# A nanobody against uridine/cytidine kinase

One lysine, on a helix of a uridine/cytidine kinase from Cytophagales, sat where the nanobody's CDR1 and CDR3 loops came together. Let's look at the interface around it. The structures and effects here all came from computation rather than experiment.

The target kinase: MLTLRYNYFEIIIPQSLYFNILSELCRNSKTKFYQVKPNQKPFIIGITGGSASGKTMFLNQLLKSFLQDEICLISQDNYYRNRKDQEVDAHGYINFDDPKSLDLHQYALDVQTIHAGKSFQKLEYTFNNPNIVPTMMTFEPKPIIVVEGLFVLYYKEIADSLDLKIFIDAKCKLRLDRRIKRDGQERGYGEVEEVIYRWNNHVEPAFQKYVKPYRKHSDIVIPNNVHFEKGLEVLVGYLRSKI

The starting binder: EVQLVESGGGLVQPGGSLRLSCAASGFTLTTDDDIHWVRRAPGKGEELVARLVLFLGRTYYADSVKGRFTISADISKNTAYLQMNSLRVEDTAVYYCARREVDIRRYSGGYSFYHWGQGTLVTVSS

That lysine was target K64. Numbering runs sequentially along each chain, and every substitution is the binder's.

## CDR3 and the rim of the site

For the R106S and F113R variant, we'd expect far weaker binding than the starting design's. In CDR3, R106 had grazed target E124 and I132, while F113 rested on target I12. Afterward the binder could not be placed reliably, and neither substitution could be blamed alone.

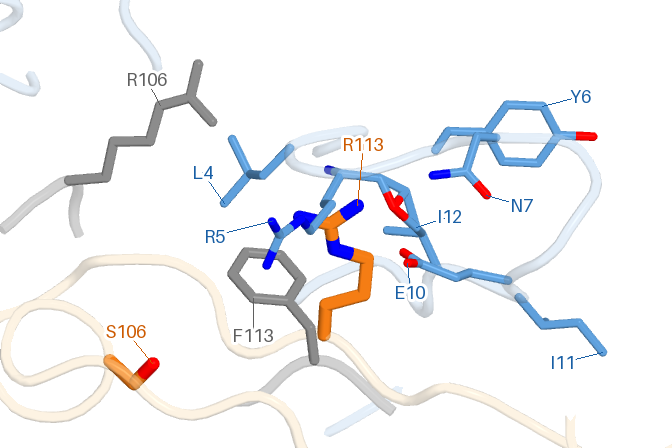
R106S and F113R on the earlier pose, with old side chains gray, new ones orange, and target residues including R5 and I12 blue. Each close-up shows one of several predicted models, with close polar atoms joined by dashes; a bond that most other predictions lack is treated as absent in the text.

The R106E change badly hurt predicted binding, leaving no dependable pose. Reversing the charge near target E124 may have caused repulsion, though the arginine's faint contacts explained little.

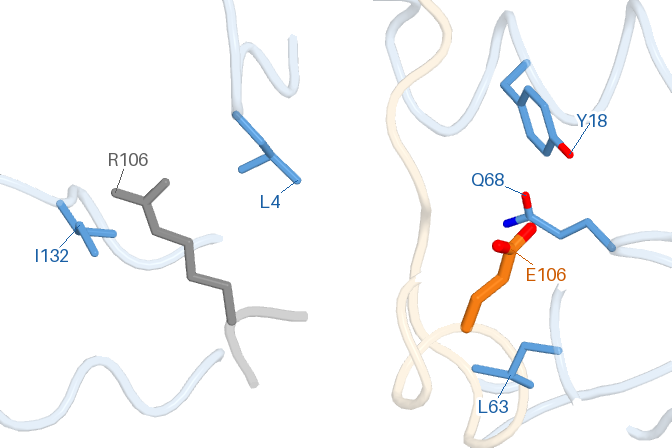
R106E on the earlier pose, with target L4, Q68 and I132.

## CDR1 and CDR2 against the helices

D34Y with L56N was likely very detrimental to binding. In CDR1, D34 had leaned on target K64; in CDR2, L56 had covered target L232, E233 and V236. No convincing complex remained. Asparagine plausibly suited that largely nonpolar patch poorly, but the tyrosine may also have contributed.

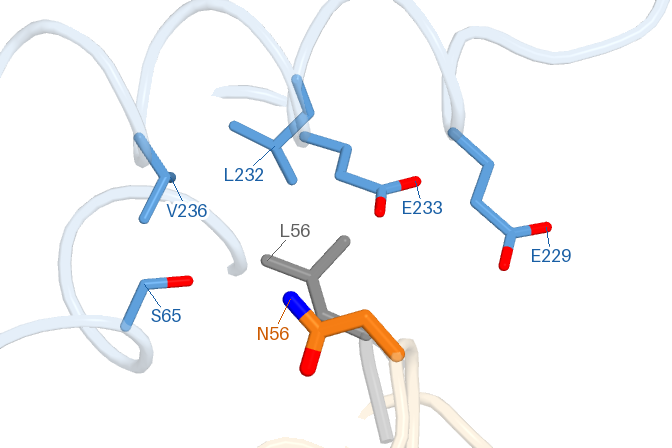
L56N on the earlier pose, with target L232, E233 and V236.

With D33I in place, the starting design was predicted to remain much the better binder. This CDR1 aspartate had only brushed target K64, yet isoleucine left the pose uncertain. Perhaps the charge or the loop's shape mattered.

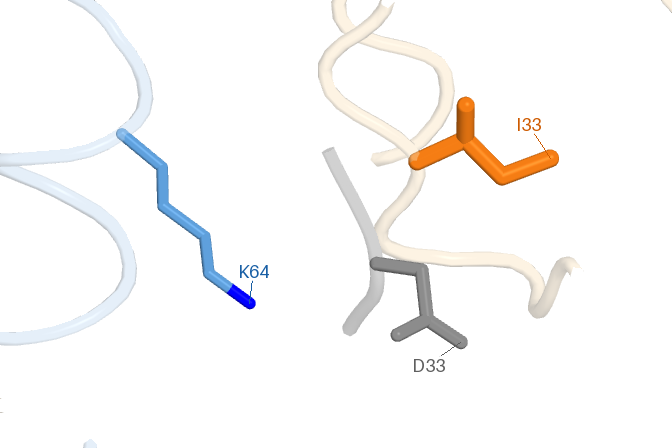
D33I beside target K64.

For the D32Y and Y107F variant, we'd expect weaker binding than the start's. In CDR1, Y32 kept its backbone hydrogen bond to target K64 but replaced hydrogen bonding to target Q61 with packing. In CDR3, F107 lost a glancing contact with target E124, and the shifted pose broke binder G109's backbone bond to target L73. Those polar losses may explain the decline.

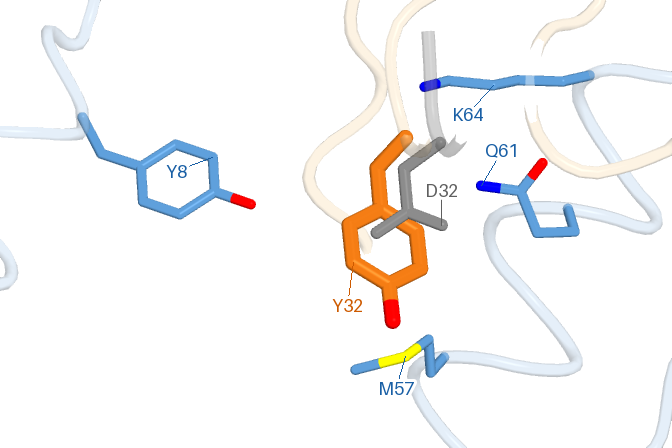
D32Y with target Q61 and K64.

The D34W change sharply hurt modelled binding. Aspartate had fitted against target K64, whereas tryptophan gave no trustworthy pose. Together with the earlier tyrosine variant, this suggested little room for a ring.

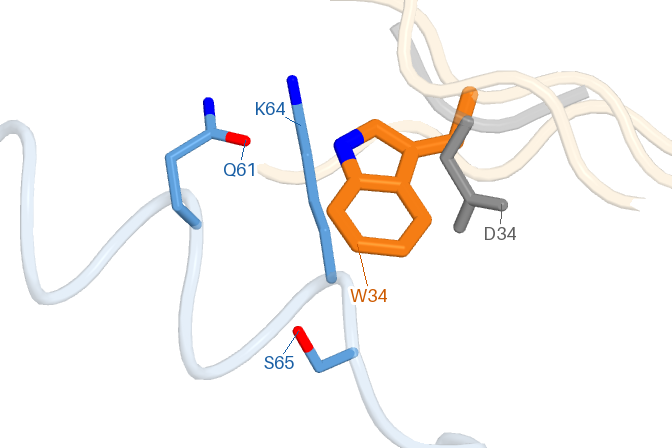
D34W with target Q61, K64 and S65.

## CDR3 and the nonpolar surface

I104N was likely highly detrimental to binding. The CDR3 isoleucine had nestled against target T56, L59 and L73, between a helix and a strand. With asparagine, no pose was secure, presumably because burying an amide against leucines is costly.

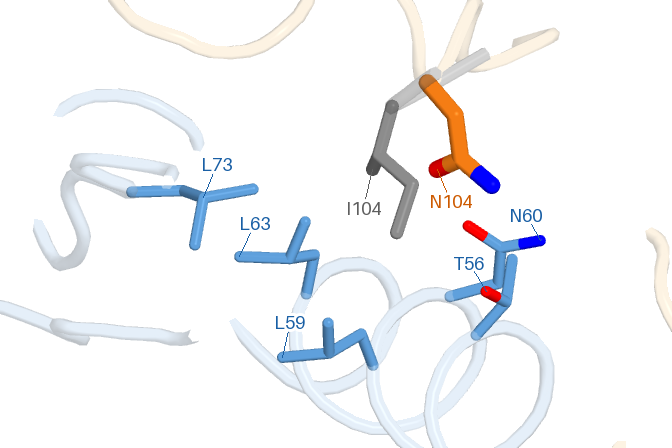
I104N with target T56, L59 and L73.

Had I104R gone ahead, we'd expect the start to be the better binder by far. Arginine brought length and charge to the same nonpolar spot, probably a similar mismatch, and again no reliable complex emerged.

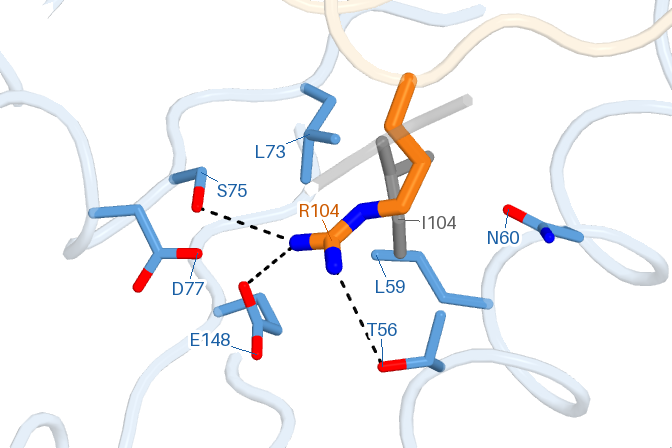
I104R with target L59, L73, D77 and E148.

For the Y107I and Y111N variant, we'd expect much weaker binding than the start's. These CDR3 tyrosines had only skimmed target E124 and Q68, respectively. Such light contacts did not explain why the binder's placement became uncertain.

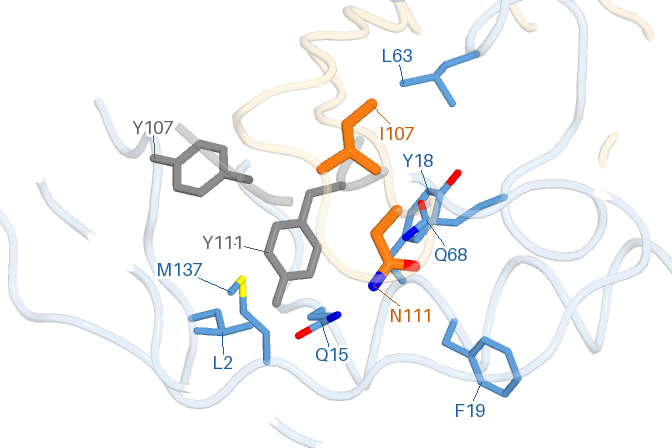
Y107I and Y111N on the earlier pose, with target L63, Q68 and M137.

The D34N and S112W changes greatly helped predicted binding. In CDR1, N34 stayed against target K64 and added a hydrogen bond to its backbone. In CDR3, serine had scarcely reached target Q68, but W112 lay against target L63, Q68 and I71 and hydrogen-bonded to the L63 backbone.

The pose shifted, bringing binder Y111 onto target L73 and the backbone of binder I104 to target N60, while binder G109 lost its backbone bond. Both the compact amide and the broad indole could have helped. The pair was carried forward in the best design so far.

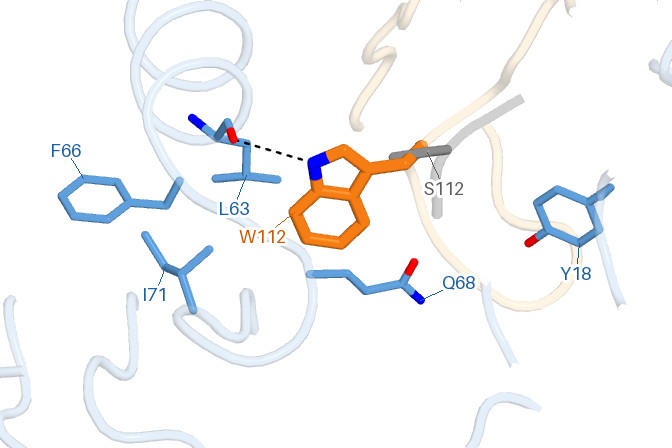
S112W with target L63, Q68 and I71.

Relative to that design, I104L was likely very detrimental to binding. Leucine touched target T56, L59 and N60, but lost target L73 and the hydrogen bond to N60. Binder V102 also slipped off target N60 and K64. Apparently being nonpolar was not enough, and isoleucine's branching mattered too.

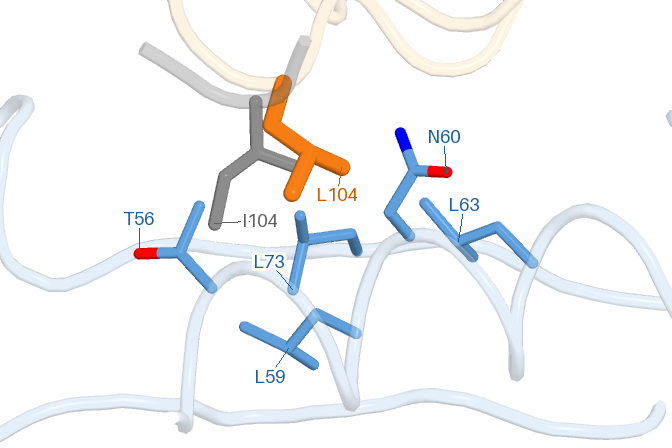
I104L with target T56, L59, N60 and L73.

## CDR3 and the target's loops

With S108V in place, the best design so far was predicted to stay far ahead. The serine by then had no stable target contact, and valine merely grazed target E124 and M137. As the pose moved, binder W112 lost its hydrogen bond to target L63. Valine may have distorted CDR3, but the contacts left the cause unclear.

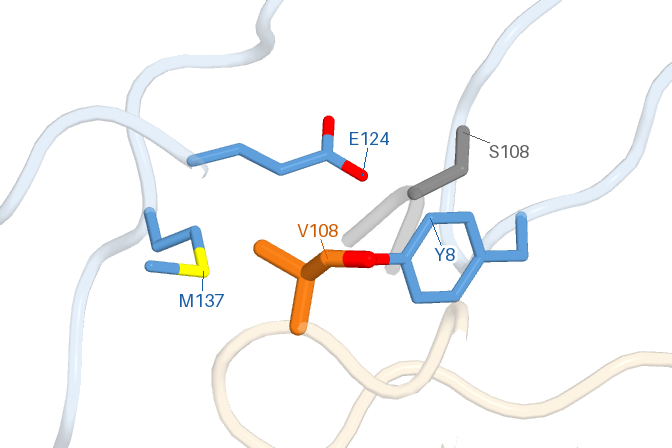
S108V with target E124 and M137, the old binder laid onto the new pose.

For the Y107K variant, we'd expect stronger binding than that of the best design so far. Tyrosine had been lying on target T135 and M137, bonded to the target's T138 backbone. Lysine instead lay along target E124 and I132 and bonded to the target's Y125 backbone.

In the shifted pose, binder R105 gained a salt bridge to target D77 and a hydrogen bond to target S75. Better pairing with acidic residues probably outweighed its approach to the positive target K55 and the loss of binder W112's hydrogen bond. Y107K was kept.

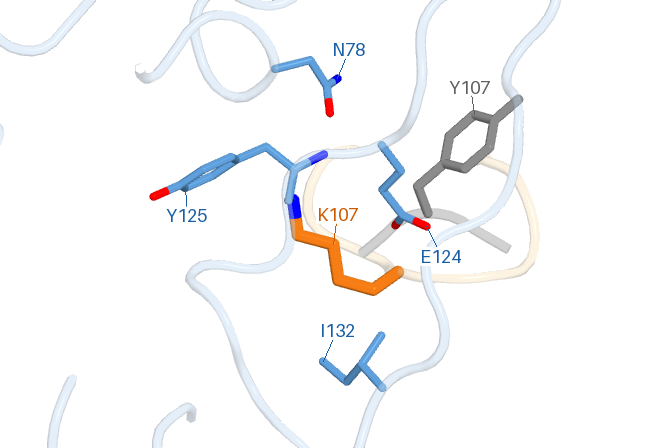
Y107K with target E124, Y125 and I132, the old binder laid onto the new pose.

## CDR2 and the C-terminal helix

The L56D change severely hurt predicted binding. Leucine's fit against target L232, E233 and V236 gave way to an unresolved pose. As in the earlier asparagine variant, nonpolar surface was removed, and aspartate may also have repelled target E233.

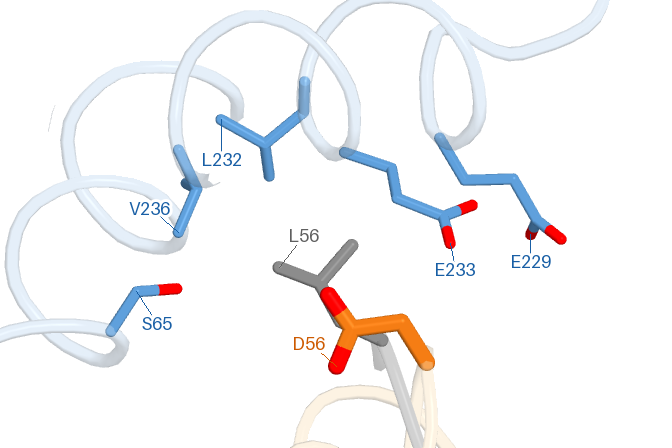
L56D on the earlier pose, with target L232, E233 and V236.

R58H was likely beneficial for binding, relative to the best design so far. The CDR2 arginine had hardly met target E233; after a shift in pose, histidine rested against it and formed a hydrogen bond. The shorter side chain seemed to suit that distance, and R58H was carried forward.

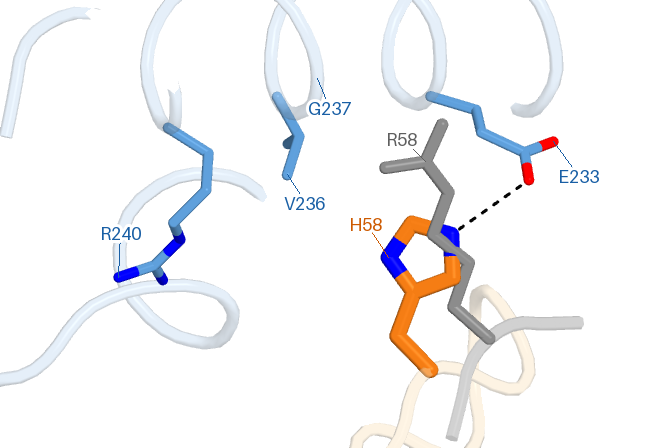
R58H with target E233, V236 and R240.

## CDR3 and its polar partners

Had V102H and R105K gone ahead, we'd expect the best design so far to remain much the better binder. V102 had sat against target N60, L63 and K64, whereas histidine only hydrogen-bonded to K64. K105 kept the salt bridge to target D77 but lost the one to target E148, along with hydrogen bonds to target T56 and S75. Binder I104 also lost contacts. Lysine probably could not replace arginine's forked head, though either substitution could have driven the loss.

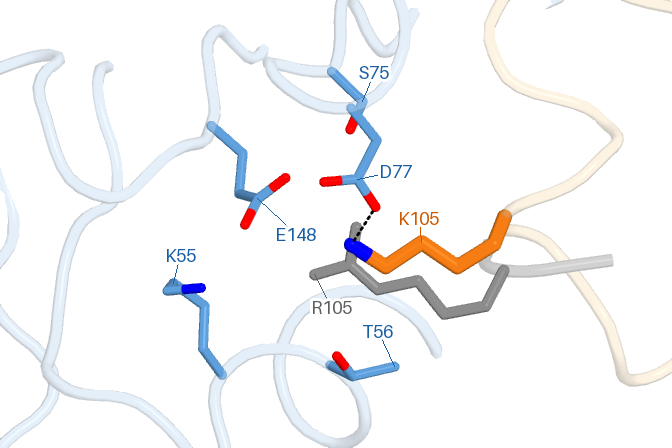
R105K with target T56, S75, D77 and E148.

For the R100L and R106N variant, we'd expect binding on par with the best design so far. R100 had hydrogen-bonded to the backbone of target K64 and F66, while leucine only brushed K64. Binder position 106 stayed in faint contact with target E124. The lost bonds may have been worth little, or offset as the pose moved. Neither substitution was kept.

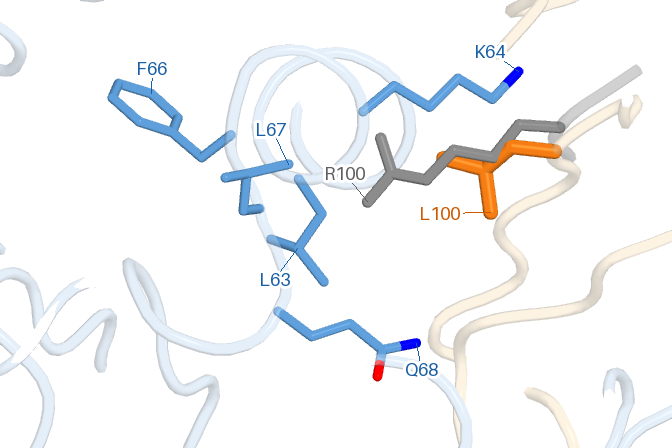
R100L with target K64 and F66.

## The whole interface

The best design overall carried D34N, R58H, Y107K and S112W, and was predicted to bind far better than the start.

Its sequence: EVQLVESGGGLVQPGGSLRLSCAASGFTLTTDDNIHWVRRAPGKGEELVARLVLFLGHTYYADSVKGRFTISADISKNTAYLQMNSLRVEDTAVYYCARREVDIRRKSGGYWFYHWGQGTLVTVSS

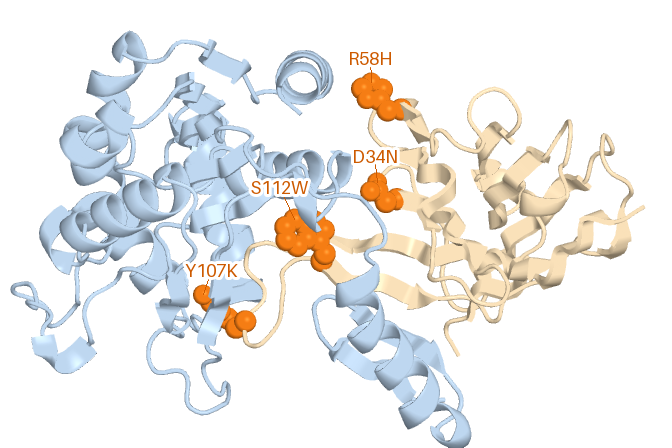
The final complex, with the target pale blue, the binder pale orange, and side chains that differ from the start as orange spheres.

So what did this target want? In the binder's CDR3, the predictions favored isoleucine at 104, between target L59 and L73, and lysine at 107, beside target E124. In CDR2, they favored nonpolar leucine at 56 and a hydrogen-bonding histidine at 58, against the helix bearing target E233.

On evidence from paired substitutions only, they also favored a small amide at binder position 34 beside target K64, a large aromatic at 112, aspartate at 32, valine at 102, and arginine at 105 reaching target D77 and E148.

They disfavored bulky rings at binder position 34, polar side chains at 56 or 104, and even leucine at 104. Lightly contacting positions called for care too: the predictions argued against isoleucine at 33, glutamate at 106 and valine at 108.